Q: What are the two sequences?

A: The target is HycA, the formate hydrogenlyase regulator of Enterobacteriaceae: MTISELSVKAEFIADRHRRLQSQWHTYCNTLVQAITLSKYKLHHAISCEPEEGLSFYLFDHFIIRVVQAPDFNCHTIHYRLETRDGKESALIASAELDHKGMLDGQIANQDRPAVLEHYLSKIGKIYDCLYEAIEKDRPLEIADFAPDCAGLVLA

The starting design is a 64-residue minibinder: DDEDDDDEELERNFEEFEQELQEEIQELKDSDDDDDDEELLEILLEFRPIYRRYFRYWRRYRRR

Co-folded model of the target and the binder:
Amino acid sequence: MTISELSVKAEFIADRHRRLQSQWHTYCNTLVQAITLSKYKLHHAISCEPEEGLSFYLFDHFIIRVVQAPDFNCHTIHYRLETRDGKESALIASAELDHKGMLDGQIANQDRPAVLEHYLSKIGKIYDCLYEAIEKDRPLEIADFAPDCAGLVLA
Amino acid sequence: DDEDDDDEELERNFEEFEQELQEEIQELKDSDDDDDDEELLEILLEFRPIYRRYFRYWRRYRRR
């Protein structure tokens, strides 16, 4: 393989990586703007850790993490719930964001209303689980939020 | 070339959002004595500096 042939491949790889990261940053920007301008009290407090994606503190006890999967060229976004003390965490949901900026193949990642609605659909069960536990005066465990526990077991 | 267009669009998006946020803040201030408006105003004022830090980080990352 010649240096010229390697150069063509390197430019393609770099371009695709740049496009994917640009779309990730656009998604983060759109989501933060949407949450900021929303007239709904979600009790999200934004943490400033931009290298790790977005973090929202919730009720002084939990953190919602919105992170890009760490694998190279991975399209997956993870929505994780963690306790603030760092001792427990669970994957709540996932979504796909491609280099073209399509979120789950259907939503442009710069469409504020659609991105907000999509986000709420991914993390809404956190509120469902919290509401039910508090209404019944039951303690809550992070395992109650995991996808394999919430939908499949209880349905 | 495509990269430059994306950066210009991102800067325009930031400016438009900041204008929208300022208009919302002013509208809440003009509303006076609504408990919901006061709470929303506090939320917006807390978010503004945090969003600006995120945006500065994303802008710096694109320049790497």

Q: Where does the binder sit?

A: Its two helices lie along the target helix running through H25, N29, Q33 and T36, and reach the loops that carry K41, I46 and P50. All structures and binding outcomes here are computed, not measured. Each step makes replacements in the parent, the best design so far, and is compared with it.

Q: What does F47L do in the binder's second helix?

A: F47 rests against the target's I35, T36 and I46. Leucine is predicted to bind worse, so the parent stays. L47 keeps T36 and I46 but loses I35, which suggests that it fills this largely nonpolar patch less well than a ring.

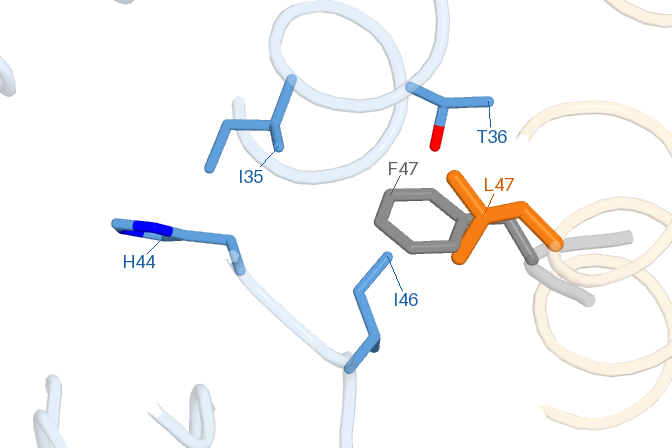
F47L is shown near the target's I35, T36 and I46, with the old side chain gray, the new one orange and target residues blue. Throughout, dashed lines are the polar contacts of just the one model drawn; the discussion ignores those that don't recur across predictions.

Q: What about E3R/Y54F?

A: E3, in the first helix, grazes the target's R18. Y54, in the second, meets I46, C48, P50 and L54 and hydrogen-bonds to the S47 backbone. The predicted effect is positive, and this becomes the parent. F54 gives up the hydrogen bond but lies along the whole target stretch from I46 to P50, still touching L54. R3 leans against R18 despite their like charges. A better-seated ring could explain the gain, but neither replacement is isolated.

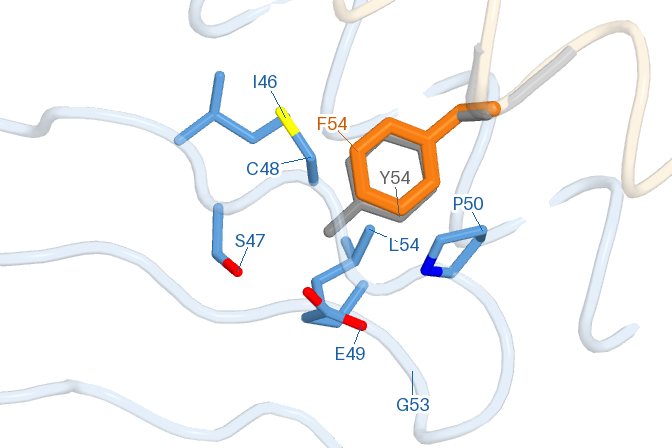
Y54F is shown beside target residues I46 through P50 and L54.

Q: And D2F, near the binder's N-terminus?

A: D2 has no lasting contact with the target. Predicted binding is essentially unchanged, and the parent stays. F2 finds no steady partner either.

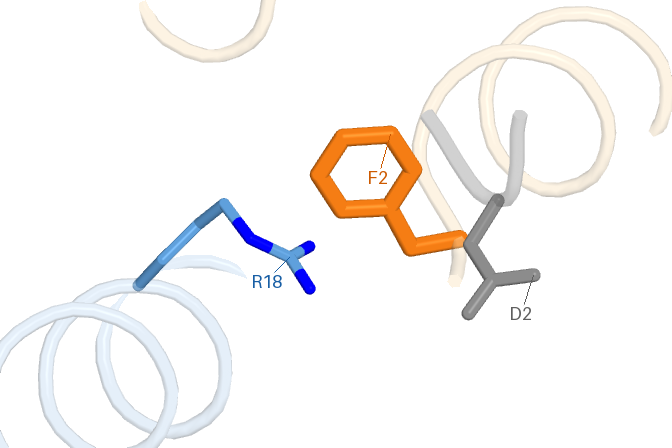
D2F is shown with the target's R18.

Q: How does N13Y/F47S/Y61W fare?

A: N13 hydrogen-bonds to the target's N29 and Q33, F47 covers I35, T36, A45 and I46, and Y61, late in the second helix, touches Q21 and H25. The set is predicted to diminish binding and is dropped. Y13 bonds to T30 instead, W61 adds S22, and S47 only brushes T36. The binder's Y51 also loses its bonds to N29 and Q33. Both the vacated patch and the disturbed hydrogen bonds may contribute.

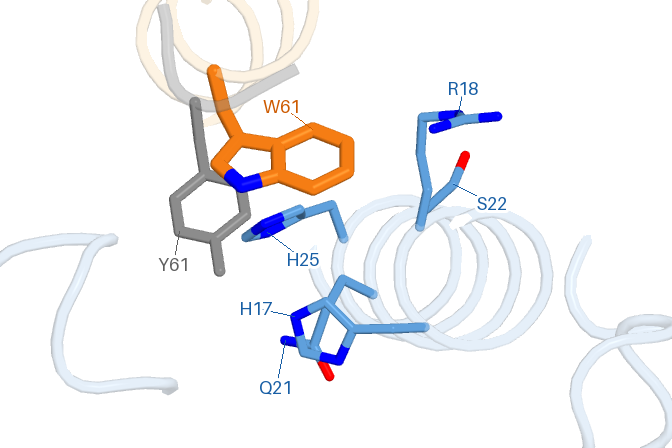
Y61W is shown near the target's Q21, S22 and H25.

Q: What happens with Y51L?

A: Y51, midway along the second helix, lies against the target's N29, V32 and Q33 and hydrogen-bonds to N29 and Q33. Leucine is predicted to destabilize the complex greatly, so tyrosine stays. L51 touches only V32 and T36. The site probably needs both a ring to cover the valine and a hydroxyl to engage the amides.

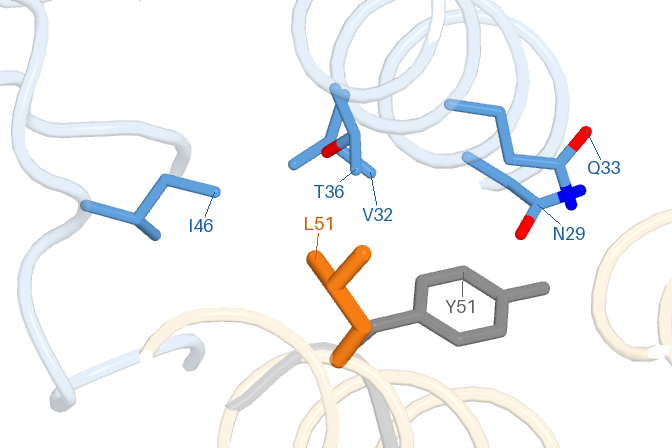
Y51L is shown with the target's N29, V32, Q33 and T36.

Q: And N13S/Y51L/R53Y?

A: N13 and Y51 both bond to the target's N29 and Q33, while R53 touches C48. The predicted effect is strongly negative, and the parent stays. The binder has no reliable placement, so new contacts cannot be read. Y51L is costly by itself, leaving the other replacements' share unknown.

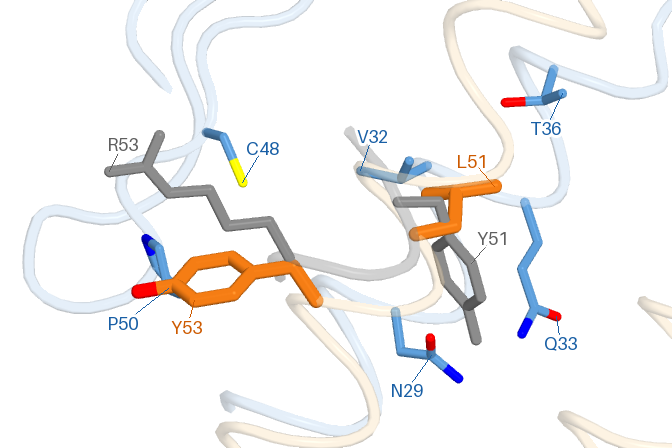
Y51L and R53Y are shown with the target's N29, Q33, C48 and P50.

Q: What does F17M/I50V do?

A: F17, in the first helix, sits against the target's Q33, T36 and L37; I50, in the second, meets I46 and C48. The pair is predicted to bind far worse and is discarded, with no dependable model of the complex. Losing a rigid ring and shortening a nonpolar side chain could each loosen the fit.

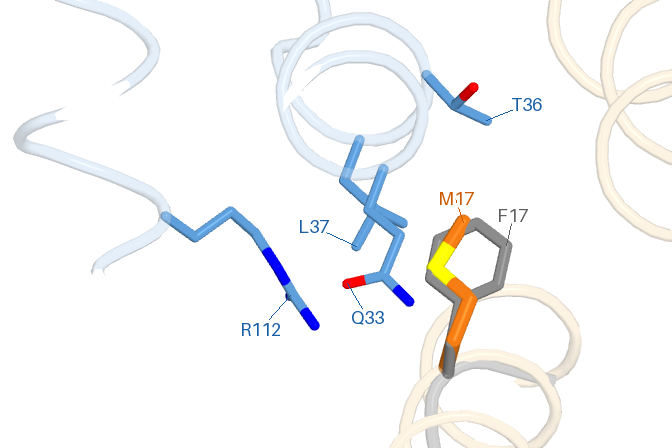
F17M is shown with the target's Q33, T36, L37 and R112.

Q: What about R3Y/F17W/E39N?

A: R3 touches the target's R18, F17 covers Q33, T36 and L37, and E39, early in the second helix, forms a salt bridge with K41. The set is predicted to diminish binding sharply and is not kept. The binder's position becomes uncertain. Tryptophan may be too bulky, and asparagine lacks the charge for a salt bridge, but these effects cannot be separated.

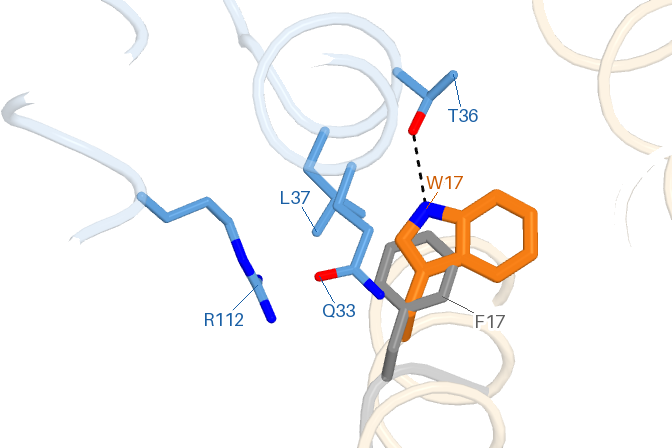
F17W is shown beside the target's Q33, T36, L37 and R112.

Q: And F17N/E39Q/L44I?

A: Besides F17 at the target's L37 and E39 at K41, this alters L44, which touches T36 from the second helix. The predicted effect is heavily negative, so the parent remains. No trustworthy arrangement emerges. Removing a nonpolar surface and a charge pair together is a plausible cause.

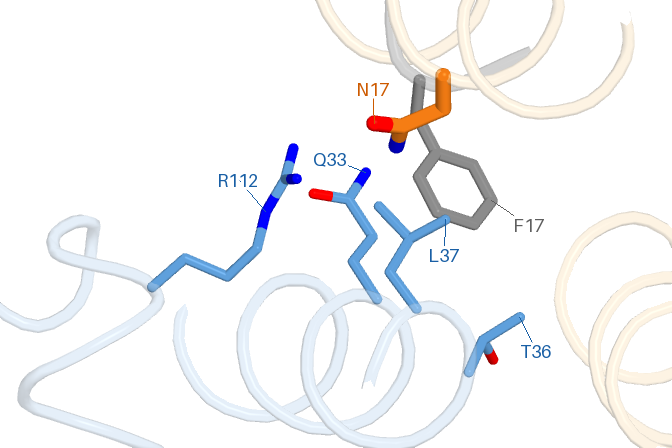
F17N is shown near the target's Q33, T36 and L37, with the variant overlaid on the parent's pose.

Q: How does D36A/L44D/F54M turn out?

A: D36, in the second helix, pairs with the target's K41, L44 touches T36, and F54 spans I46 through P50 and L54. Predicted binding stays about level, and the parent is retained. A36 and D44 have no steady partners, M54 keeps just I46 and C48, and the binder's F47 gains V32. The contacts do not explain why so much loss is tolerated.

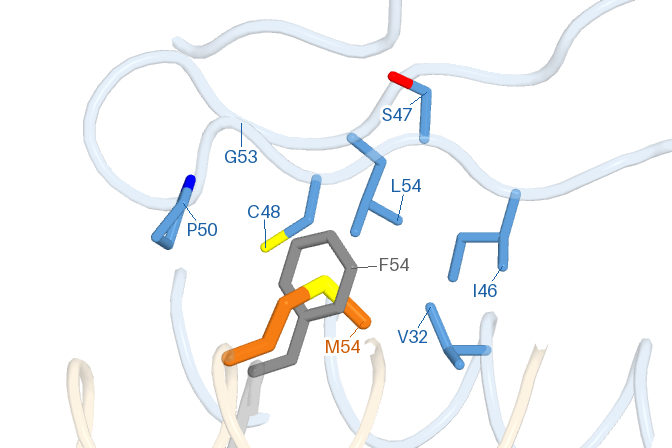
F54M is shown with the target's I46, C48, P50 and L54.

Q: What does R62L do near the C-terminus?

A: R62 hydrogen-bonds to the target's T26 and to both the side chain and backbone of S22. Leucine is predicted to bind worse and is dropped. L62 rests against H25, and the binder's L40 and F54 gain contacts, but these apparently cannot replace arginine's bonds to this polar surface.

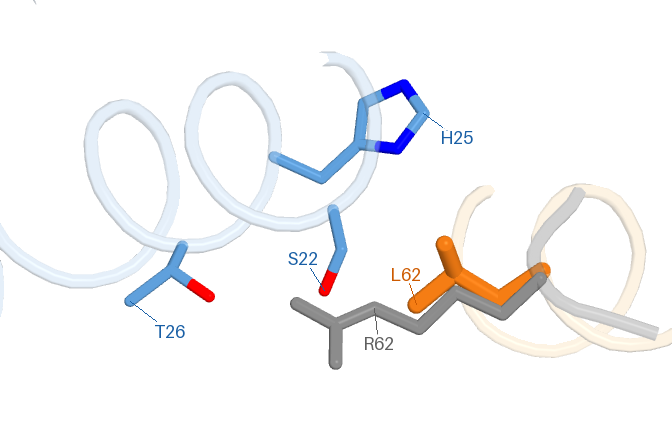
R62L is shown with the target's S22, H25 and T26.

Q: And F17K?

A: F17 lies against the target's Q33, T36 and L37. Lysine is predicted to destabilize the complex severely, leaving no credible placement, and the parent stays. This isolates position 17, where a charge probably suits the surface around L37 poorly. Since every variant lacking F17 fares badly, the ring's size and shape may matter too.

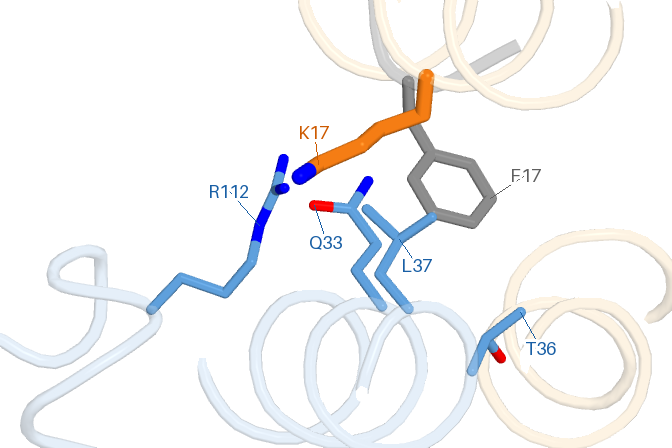
F17K is shown near the target's Q33, T36, L37 and R112, with the variant overlaid on the parent's pose.

Q: What about Y57T/Y61E/R62T?

A: Y57, in the second helix, touches the target's P50 and E51, Y61 touches Q21 and H25, and R62 bonds to S22 and T26. The predicted effect is negative, and none is kept. T57 retains only P50, T62 has no steady partner, and E61 sits near the like-charged E51. Lost coverage, lost hydrogen bonds and repulsion could all play a part.

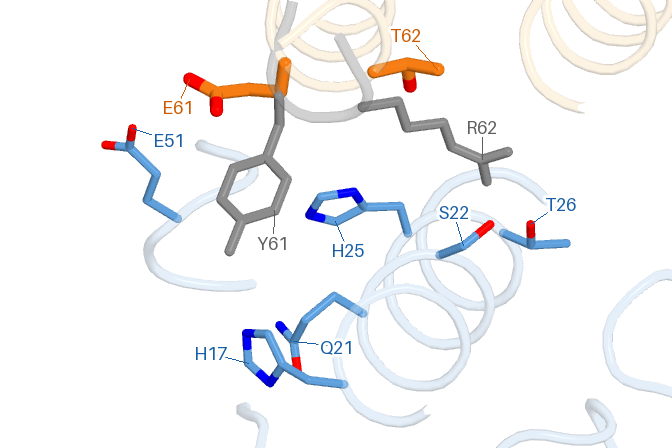
Y61E and R62T are shown with the target's Q21, S22, H25, T26 and E51.

Q: How does F47L/I50L fare?

A: F47 covers the target's I35, T36, A45 and I46, and I50 meets I46 and C48. The pair is predicted to diminish binding, so the parent stands. L47 loses I35 and A45, L50 loses I46, and the binder's W58 leaves N29. This fits the earlier F47L result, so I50L need not be responsible.

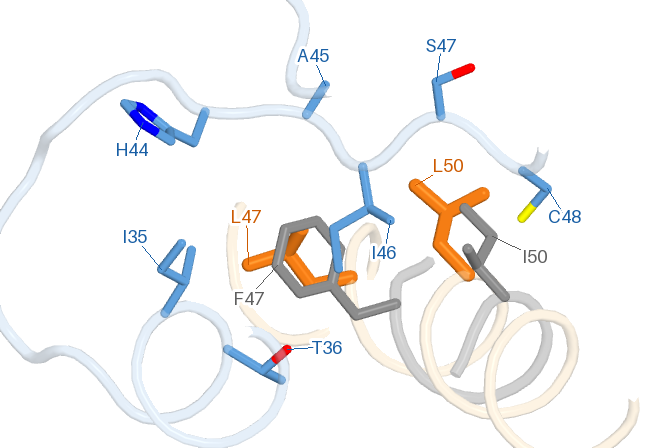
F47L and I50L are shown with the target's I35, T36, A45, I46 and C48.

Q: And Y57K/Y61H?

A: Y57 lies against the target's P50 and E51, and Y61 against Q21 and H25. The variant is predicted to bind worse and is set aside. K57 touches P50 without forming a salt bridge to E51, while H61 moves to P50 and E51. The binder's F54 loses P50, and W58 loses N29. The tyrosines may help keep this end of the helix seated.

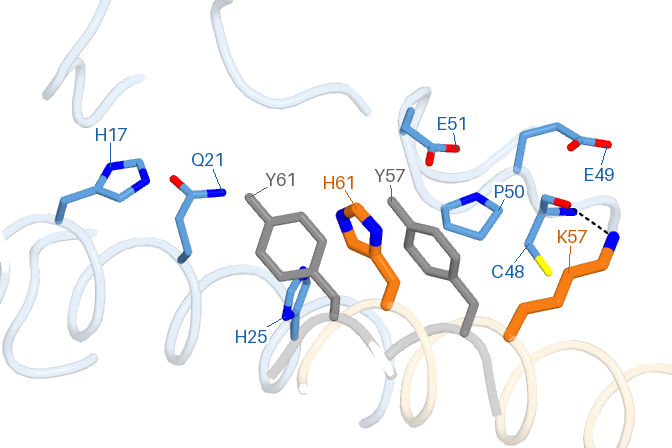
Y57K and Y61H are shown with the target's Q21, H25, P50 and E51.

Q: What does D36H/L44E/F47K do?

A: D36 pairs with the target's K41, L44 touches T36, and F47 fills the patch between I35 and I46. The predicted effect is strongly negative, with no reliable binding arrangement, and the set is dropped. Positions 36 and 44 tolerate change in an earlier step, so a lysine in the nonpolar patch is the likeliest cause, though it is not isolated.

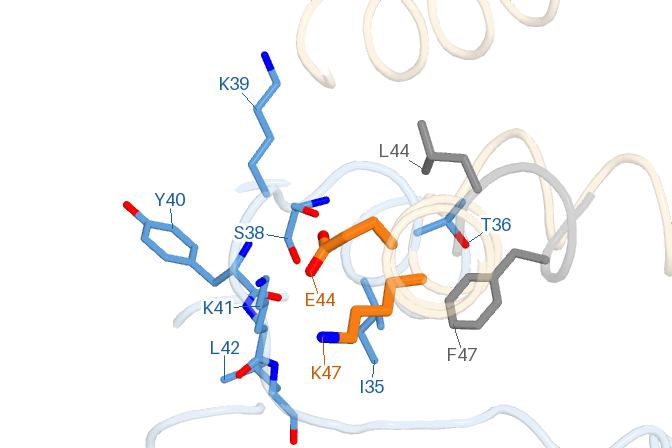
F47K and L44E are shown near the target's I35, T36 and K41, with the variant overlaid on the parent's pose.

Q: What about E24D/E39W?

A: E24, in the first helix, forms a salt bridge with the target's K39, and E39 forms one with K41. The pair is predicted to destabilize the complex greatly and is discarded. The binder's placement is unresolved. Aspartate may fall short of K39, and tryptophan brings bulk but no charge to K41; either could matter.

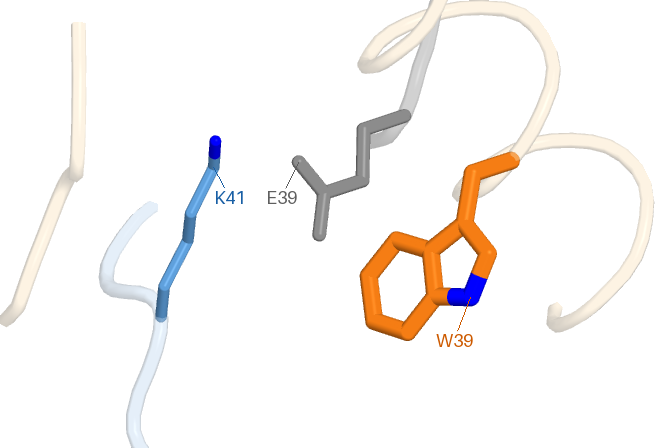
E39W is shown beside the target's K41, with the variant overlaid on the parent's pose.

Q: And D2F/L10F/I43Q?

A: D2 and L10, in the first helix, and I43, in the second, all lack steady target contacts. The set is predicted to boost binding and becomes the parent. F2 now touches the target's R19, F10 lies against H25 and N29, and Q43 has no lasting partner. D2F alone makes no clear difference, so F10's added surface is a plausible contributor, though not a proven one.

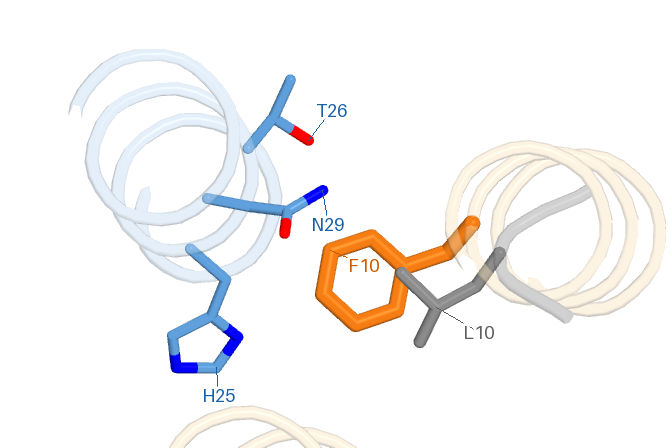
L10F is shown with the target's H25, T26 and N29.

Q: What does E39D do?

A: E39 forms a salt bridge with the target's K41. Aspartate is predicted to bind better and is carried forward. D39 keeps the bridge and also nestles against K41, while the binder's Q43 now hydrogen-bonds to the backbone of I35, T36 and S38. The shorter acid may let this end of the helix settle closer.

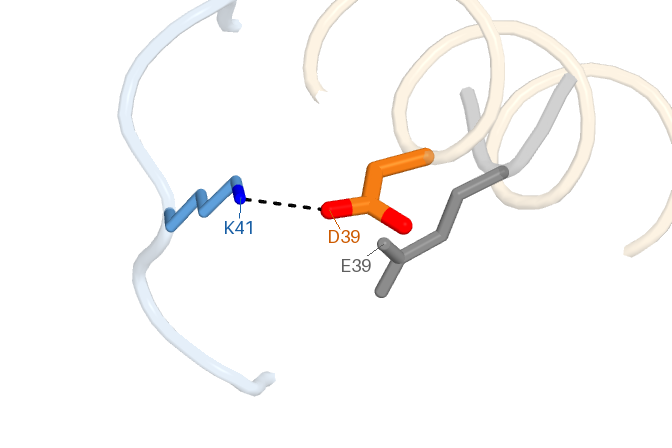
E39D is shown with the target's K41.

Q: Which design is best overall?

A: The one carrying D2F/E3R/L10F/E39D/I43Q/Y54F. It is predicted to bind far better than the start, with a confidently modelled interface.

Its sequence is: DFRDDDDEEFERNFEEFEQELQEEIQELKDSDDDDDDEDLLEQLLEFRPIYRRFFRYWRRYRRR

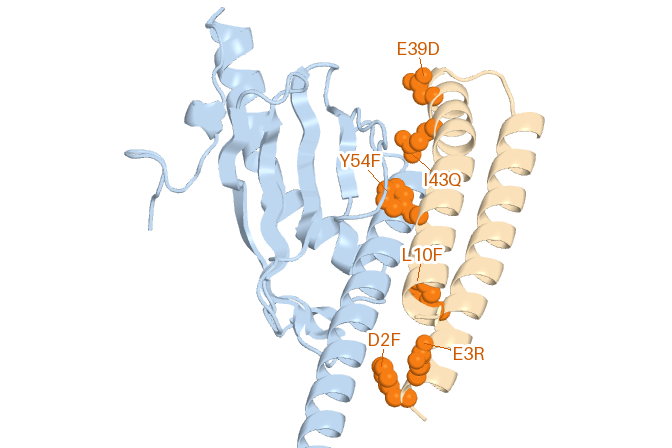
The whole final complex is shown with the target pale blue, the binder pale orange and side chains that differ from the start as orange spheres.

Q: What does this target want from a binder?

A: The predictions favor an aromatic core: F17 against the target's T36 and L37, F47 between I35 and I46, and Y51 covering V32 while bonding to N29 and Q33. Around it, they favor a short acid at binder position 39 for the target's K41, and arginine at 62 for the polar surface around S22. Support for F10, Q43, F54, Y57 and Y61 is less direct, since they change only in combinations, and positions 36 and 44 appear more forgiving.

The predictions disfavor a positive charge at binder position 17, smaller side chains at 47, and leucine in place of the hydrogen-bonding residues at 51 and 62. Removing the charge at 39 also looks risky, although it is never changed that way alone.